The target is a bacterial cupin domain-containing protein, a member of a family built around a small β-barrel. Its binding site consists mostly of two loops, one rich in proline and the other in histidine, with a little of the neighbouring strands.

Target sequence: MSASIFTHLDDNHPGPWNPHPAFTGVSLKATLCGADTNNAFSAHLVRIDPGCVIGMHTHETQCELHEVAEGSGQCVLAGEVLDYAPGVSAVMPVGAAHEVRAGKNGLKILAKFVPPLV

Starting nanobody (VHH) sequence: EVQLVESGGGLVQPGGSLRLSCAASGRTSGLILMAWFRQAPGQEREFVAGITIKLNMILYADSVRGRFTNSRDNSKNTLYLQMNSLRAEDTAVYYCAASDDPDKNDIEDPETYNYWGQGTLVTVSS

Co-folded model of the target and the binder:
Amino acid sequence: MSASIFTHLDDNHPGPWNPHPAFTGVSLKATLCGADTNNAFSAHLVRIDPGCVIGMHTHETQCELHEVAEGSGQCVLAGEVLDYAPGVSAVMPVGAAHEVRAGKNGLKILAKFVPPLV
Amino acid sequence: EVQLVESGGGLVQPGGSLRLSCAASGRTSGLILMAWFRQAPGQEREFVAGITIKLNMILYADSVRGRFTNSRDNSKNTLYLQMNSLRAEDTAVYYCAASDDPDKNDIEDPETYNYWGQGTLVTVSS
């Protein structure tokens, strides 16, 4: 059966926001898993409360795409600071350490992982 | 309940390397976090490195980043810590920790973890 790929990949996507397992004030909503994309990628909504941080970390097997949807903040990648605002996108290469900081209005990011996380 | 058993500690000279292992057994399917902490005499336990099991995110304390590598073998429920370029300040008892509690989400806080190993001593001295 071909599952429909026409879905809301924003706040209207059905399903719960779950607390991030590692970082206070960060919530995740999975929108597409590997099964939905013929094992090509997975997709997640990421919500970071005002002033909260996804601390410096790596993904050893996935490349990650950030697309900023709402709010403002910063990403630290490879010693460089990139300002995040709606419309900004950035690639986190496999194994590259990065950190994401939400500004005073919080931050919402559409994240994709290749290969899929889930 | 989950049991954690560390191994691989020992005496090493500055600049040397050690590899620690933490074998998890028992009811491991619910684990969401695993981490290494260390405790030097007279100090509180401090976070060294951790991993989110489902999201495969790997974190390091600033003091060890670039020198230590945290990794996990899913098939054996084993967490490894490769420690390179060791320094005297790395001397401590190293503890493996794990959590299955989805309501606690501060990976660097020892209070997040409900399972702990007995510890393995690493001594770095000339």
């Amino acid at each position: 059966m071909s599952a429909s790929i026409f879905t809301h990949l924003d706040d209207n996507h059905p399903g719960p926001w779950n607390p991030h397992p590692a970082f206070t004030g960060v919530s995740l909503k999975a929108t597409l898993c590997g099964a939905d994309t013929n094992n090509a990628f997975s997709a997640h909504l990421v919500r970071i409360d005002p002033g909260c941080v996804i601390g410096m970390h790596t993904h050893e097997t996935q490349c990650e795409l950030h697309e900023v949807a709402e709010g403002s903040g910063q990403c630290v990648l490879a010693g460089e600071v990139l300002d995040y605002a709606p419309g900004v996108s950035a690639v986190m290469p496999v194994g590259a350490a990065h950190e994401v900081r939400a500004g005073k209005n919080g931050l919402k990011i559409l994240a994709k992982f290749v290969p899929p996380l889930v | 309940e989950v049991q954690l058993v560390e191994s691989g500690g020992g005496l090493v000279q500055p600049g040397g390397s050690l590899r620690l292992s933490c074998a998890a057994s028992g009811r491991t399917s619910g684990l969401i976090l695993m981490a290494w902490f260390r405790q030097a005499p007279g100090q509180e336990r401090e976070f060294v490195a951790g991993i989110t099991i489902k999201l495969n995110m790997i974190l390091y304390a600033d003091s060890v980043r670039g020198r230590f590598t945290n990794s996990r073998d899913n098939s054996k429920n084993t967490l490894y810590l490769q420690m390179n370029s060791l320094r005297a300040e790395d001397t401590a008892v190293y503890y493996c920790a794990a959590s299955d509690d989805p309501d606690k989400n501060d990976i660097e806080d020892p209070e997040t973890y409900n399972y702990w190993g007995q510890g393995t001593l690493v001594t770095v001295s000339s």

Residues are numbered sequentially along each chain, not by an antibody scheme. Every structure and outcome described here is computed, and none is measured.

In the starting model, the binder's CDR3 runs along target residues His20 to Thr24, with Leu33 of CDR1 resting on target Pro21. CDR2 touches the same loop and also covers target His57 to Glu60. Each trial makes a swap in the working design, the best one so far.

## Trial 1: Pro102Leu

Binder Pro102, in CDR3, only grazes target Pro19. With Pro102Leu, predicted affinity stays about level with that of the working design. The leucine finds no lasting contact, so the extra hydrophobic surface apparently goes unused. The backbone of binder Asn56 gains a hydrogen bond to target His59, but the swap is not kept.

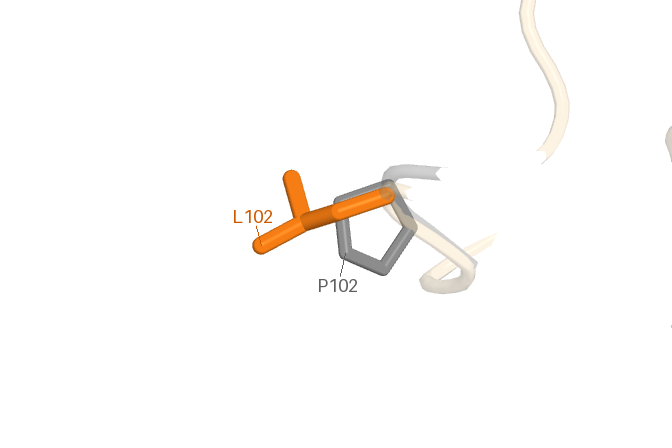
Pro102Leu, with the old side chain in gray and the new one in orange; target residues, blue in these close-ups, are too distant to appear here. The close-ups each come from a single predicted structure, whose polar contacts are dashed; the description keeps to bonds found in a majority of the models.

## Trial 2: Ile58Phe

Binder Ile58, in CDR2, forms a backbone-to-backbone hydrogen bond with target Thr58 and lies against Glu60. The Ile58Phe variant has a computed affinity similar to the working design's. Phenylalanine preserves both interactions, and the Asn56 bond to target His59 appears again. Either large hydrophobic side chain can probably cover the nonpolar stem of the glutamate. Ile58 stays.

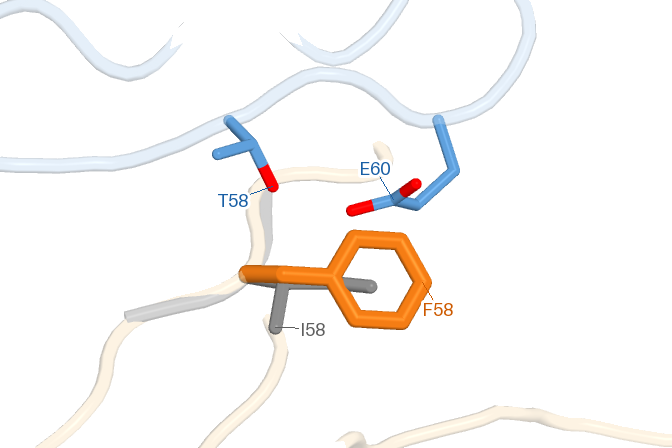
Ile58Phe beside target Thr58 and Glu60.

## Trial 3: Asn105Tyr

Binder Asn105, in CDR3, hydrogen-bonds to target Thr24 and to the backbone of His20, rests on Pro21, and pairs its own backbone with that of Phe23. The Asn105Tyr variant is predicted to be a much weaker binder than the working design. No reliable bound arrangement emerges. The ring is probably too bulky for a position held so close to the target's main chain, and the swap is dropped.

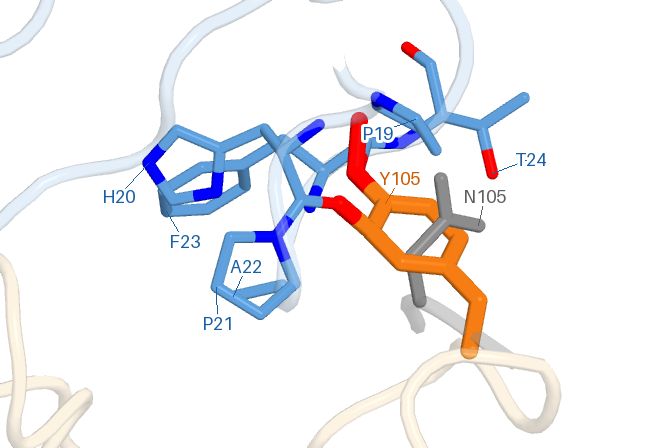
Asn105Tyr with the target loop from Pro19 to Thr24.

## Trial 4: Leu55Arg

Binder Leu55, in CDR2, nestles against target His20, Pro21 and Leu28. In the prediction, Leu55Arg underperforms the working design by a wide margin. The complex cannot be modelled with confidence. A long, charged side chain plausibly suits this largely nonpolar patch poorly, since burying a charge without a partner is costly. Leu55 remains.

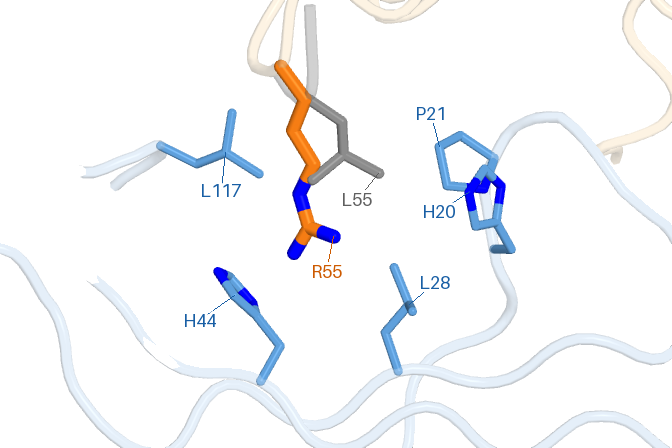
Leu55Arg laid onto the earlier design's pose, with target His20, Pro21, Leu28, His44 and Leu117.

## Trial 5: Ile32Leu

Binder Ile32, in CDR1, has no persistent contact with the target. Following Ile32Leu, the target is expected to be bound better than by the working design. The leucine only brushes target Pro21, which hardly explains the gain. Moving the side-chain branch away from the backbone may help CDR1 settle, as neighbouring Leu33 now also reaches target Ala22. This variant becomes the working design.

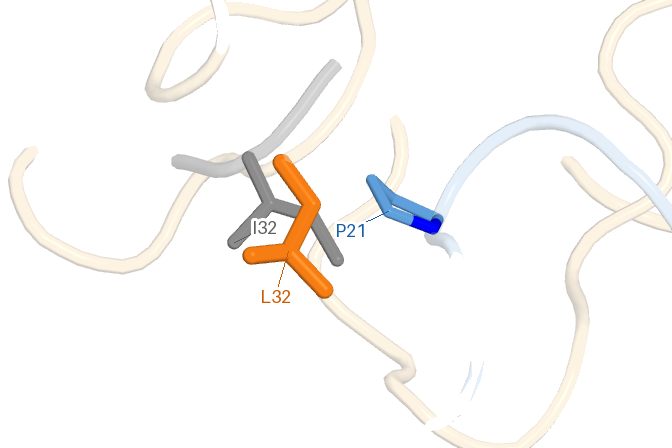
Ile32Leu near target Pro21.

## Trial 6: Asn105Lys

Binder Asn105 retains its contacts with target His20, Pro21, Phe23 and Thr24, and in this working design its backbone pairs with Thr24 as well. Asn105Lys sharply reduces predicted binding. Lysine still bonds to the His20 backbone and leans on Pro21 and Ala22, but the hydrogen bonds to Phe23 and Thr24 disappear. Binder Ile107 loses its backbone bond to target Ala22, Leu33 leaves Ala22, and Arg65 leaves target Met56.

New bonds from binder Asn56 to target His59 and from binder Tyr60 to target Glu60 do not compensate. The longer side chain seems to prise CDR3 out of register with the target loop. The swap is discarded.

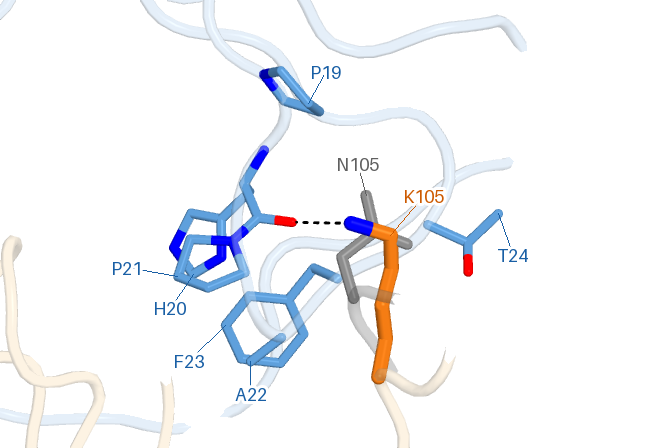
Asn105Lys with target residues Pro19 to Thr24.

## Trial 7: Leu33Phe

Binder Leu33, in CDR1, sits on target Pro21 and Ala22. For the Leu33Phe variant, predicted affinity falls far below that of the working design. The model offers no trustworthy placement of the binder. Both residues are hydrophobic, so the likely problem is fit, with too little room for a rigid ring. Leu33 is retained.

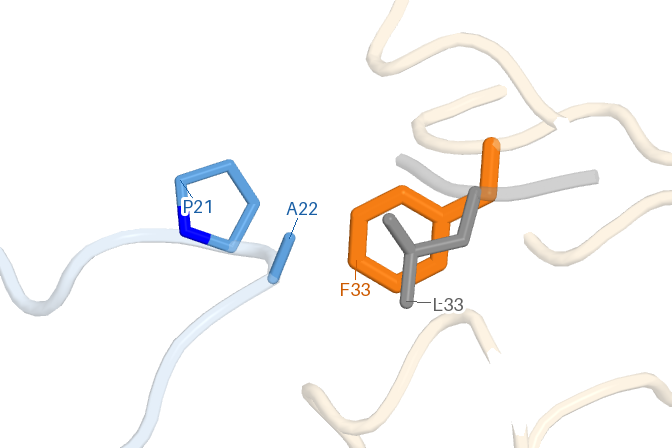
Leu33Phe beside target Pro21 and Ala22.

## Trial 8: Ile58Thr

Binder Ile58 pairs with the backbone of target Thr58 and covers Glu60. Computed affinity for the Ile58Thr variant is much lower than for the working design. The backbone bond survives, but the smaller, more polar threonine no longer packs against Glu60. Binder Leu33 loses its contact with target Ala22, and backbone bonds from binder Asn105 to Thr24 and Ile107 to Ala22 also go.

Binder Leu55 and Asn56 gain backbone bonds to target His59, and Asn56 bonds to Thr61, without making up the loss. Bulk at position 58 may help seat the whole binder. The swap is not kept.

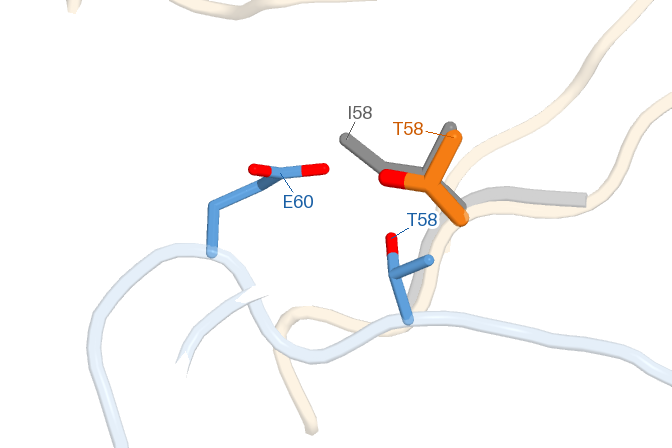
Ile58Thr beside target Thr58 and Glu60.

## Trial 9: Leu32Tyr

Binder Leu32 makes only glancing contact with target Pro21. Set against the working design, the Leu32Tyr variant is a far weaker binder in the prediction. It yields no dependable bound structure. Given the difference between isoleucine and leucine, this position seems sensitive to shape, and a large aromatic ring may disturb CDR1. Leu32 stays.

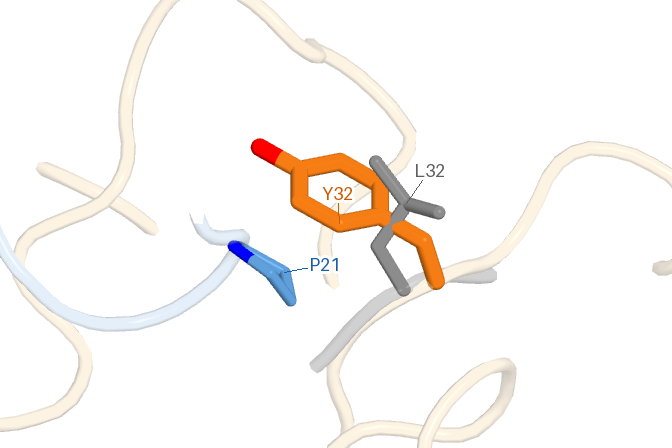
Leu32Tyr near target Pro21.

## Trial 10: Lys104Gln

Binder Lys104, in CDR3, just skims target Pro21. Lys104Gln roughly matches the working design in modelled affinity. Glutamine skims the same residue, which suggests that the positive charge contributes little at this edge of the interface. The working design is unchanged.

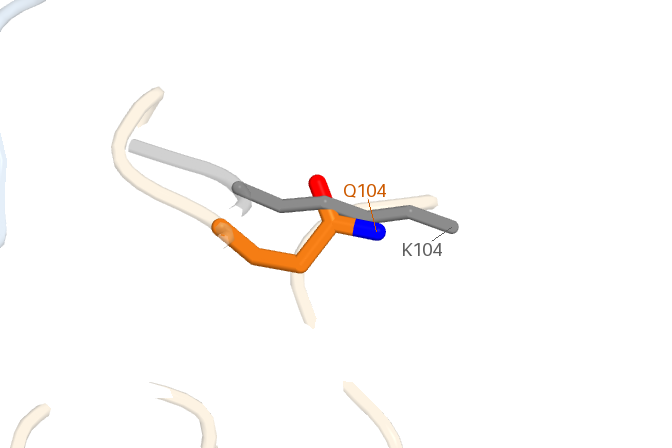
Lys104Gln, with no target residue near enough to be drawn.

## Trial 11: Leu33Ser

Binder Leu33 provides nonpolar cover for target Pro21 and Ala22. After Leu33Ser, the target is predicted to be bound less well than by the working design. Serine holds no lasting contact, and binder Asn105 loses its bond to the backbone of target His20. The extra bonds from Leu55 and Asn56 seen in trial 8 return, again without rescuing the variant. Serine is probably too small and polar where phenylalanine was too large. The swap is dropped.

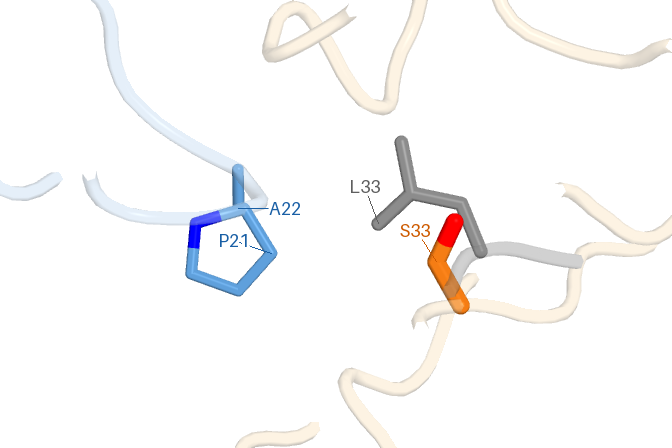
Leu33Ser beside target Pro21 and Ala22.

## Trial 12: Asn105Ser

Binder Asn105 rests on target Pro21 and hydrogen-bonds with His20, Phe23 and Thr24. Asn105Ser leaves predicted binding about as it was. Serine gives up the Pro21 packing and the side-chain bond to Thr24, yet keeps the bond to His20 and the backbone pairing with Phe23 and Thr24. Binder Asn56 again bonds to target His59. A compact polar residue that allows this pairing appears to be sufficient. Asn105 remains.

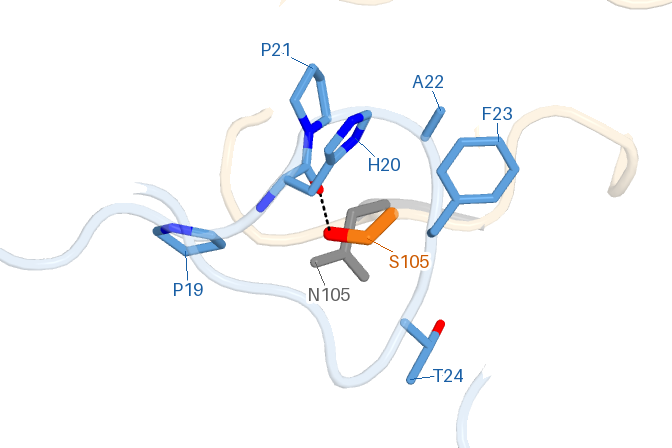
Asn105Ser with target residues Pro19 to Thr24.

## Trial 13: Pro102Leu

Binder Pro102 still only grazes target Pro19, now in a design carrying Leu32. With Pro102Leu, predicted affinity rises above that of the working design. The leucine settles on target Pro19 and Pro21, whose rings offer a good surface for an aliphatic side chain. Binder Asn56 bonds to target His59, Thr61 and Gln62, while binder Thr52 leaves Pro21.

The new packing is a plausible source of the gain. The background differs from trial 1 only by Ile32Leu, which suggests that Leu32 helps Leu102 reach the prolines. The variant becomes the working design.

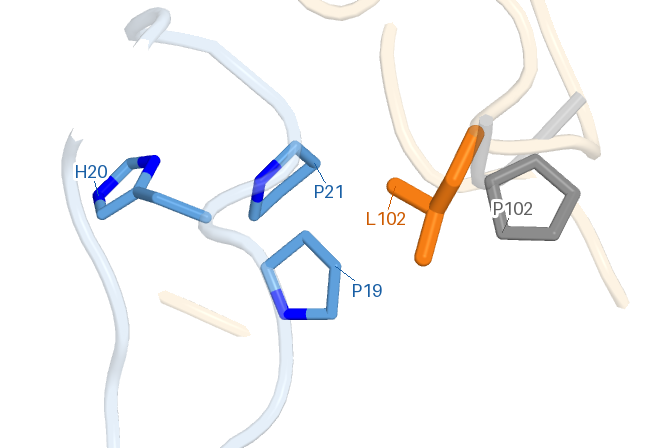
Pro102Leu with target Pro19, His20 and Pro21.

## Trial 14: Asn105Lys

Binder Asn105 has the same contacts along target His20 to Thr24, now with Leu102 nearby. The Asn105Lys variant has a much lower computed affinity than the working design. Lysine keeps only a faint touch on Thr24, and binder Ile107 again loses its backbone bond to target Ala22, although binder Thr52 returns to Pro21. The added leucine apparently does not make room for a long side chain here. The swap is discarded.

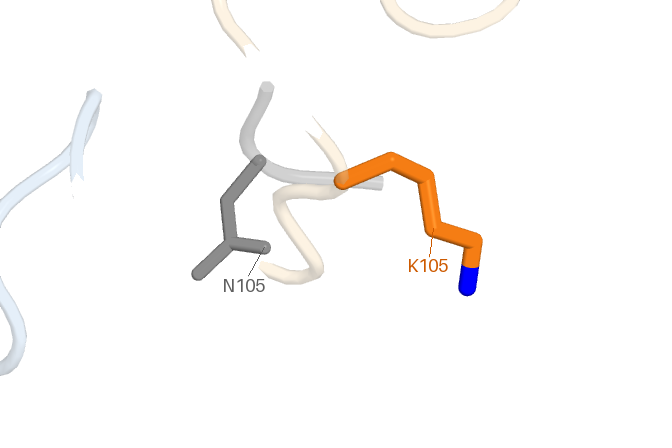
Asn105Lys with the old binder laid onto the new pose, and no target residue close enough to be drawn.

## Trial 15: Ile58Ser

Binder Ile58 continues to pair with target Thr58 and lie against Glu60. Ile58Ser is predicted to underperform the working design severely. Like threonine, serine keeps the backbone bond but loses the Glu60 packing. Binder Asn105 loses its backbone bond to target Thr24, while binder Thr52 regains Pro21. The backbone bond at position 58 therefore seems insufficient without a substantial side chain. Ile58 stays.

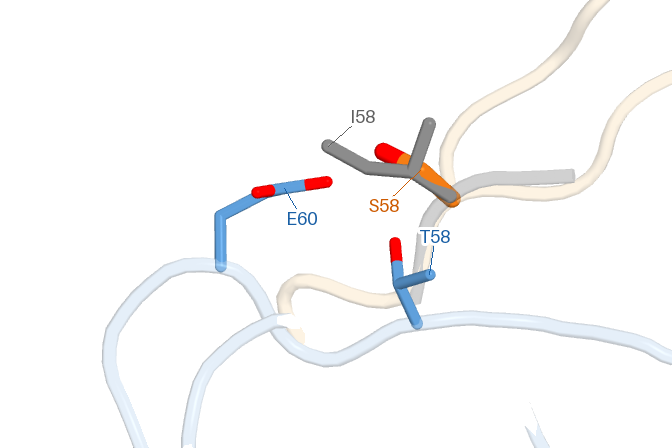
Ile58Ser beside target Thr58 and Glu60.

## The resulting design

The best design is Ile32Leu+Pro102Leu, from trial 13. It is predicted to bind far better than the starting nanobody, and its modelled interface carries moderate confidence.

Final sequence: EVQLVESGGGLVQPGGSLRLSCAASGRTSGLLLMAWFRQAPGQEREFVAGITIKLNMILYADSVRGRFTNSRDNSKNTLYLQMNSLRAEDTAVYYCAASDDLDKNDIEDPETYNYWGQGTLVTVSS

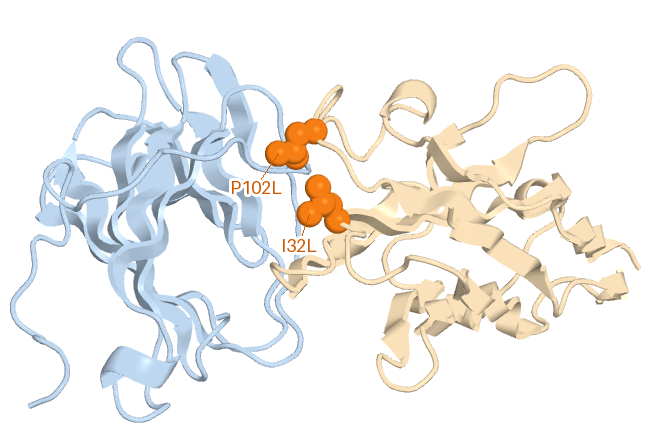
The whole final complex, with the target in pale blue, the binder in pale orange and the side chains that differ from the start as orange spheres.

## What the predictions favor

Around target Pro19 to Ala22, the predictions favor leucine at binder positions 32, 33, 55 and 102, with Leu102 helping only in the presence of Leu32. They disfavor an aromatic ring at 32 or 33, serine at 33 and arginine at 55.

Binder positions 105 and 107 pair with the backbone of target Ala22 to Thr24. Position 105 does best with a compact polar residue, asparagine or serine, and poorly with lysine or tyrosine. Neighbouring position 104 accepts either lysine or glutamine.

On the other target loop, binder position 58 calls for a large hydrophobic residue, isoleucine or phenylalanine, against Glu60, and not for serine or threonine. Binder Met57 and Leu59 rest on target Phe23 and His57, and binder Arg65 on target Met56, but these positions are untested. Extra hydrogen bonds from binder Asn56 accompany better, equal and worse variants alike, so they are a poor guide to predicted affinity. The predictions favor preserving snug nonpolar packing and backbone pairing over adding such bonds.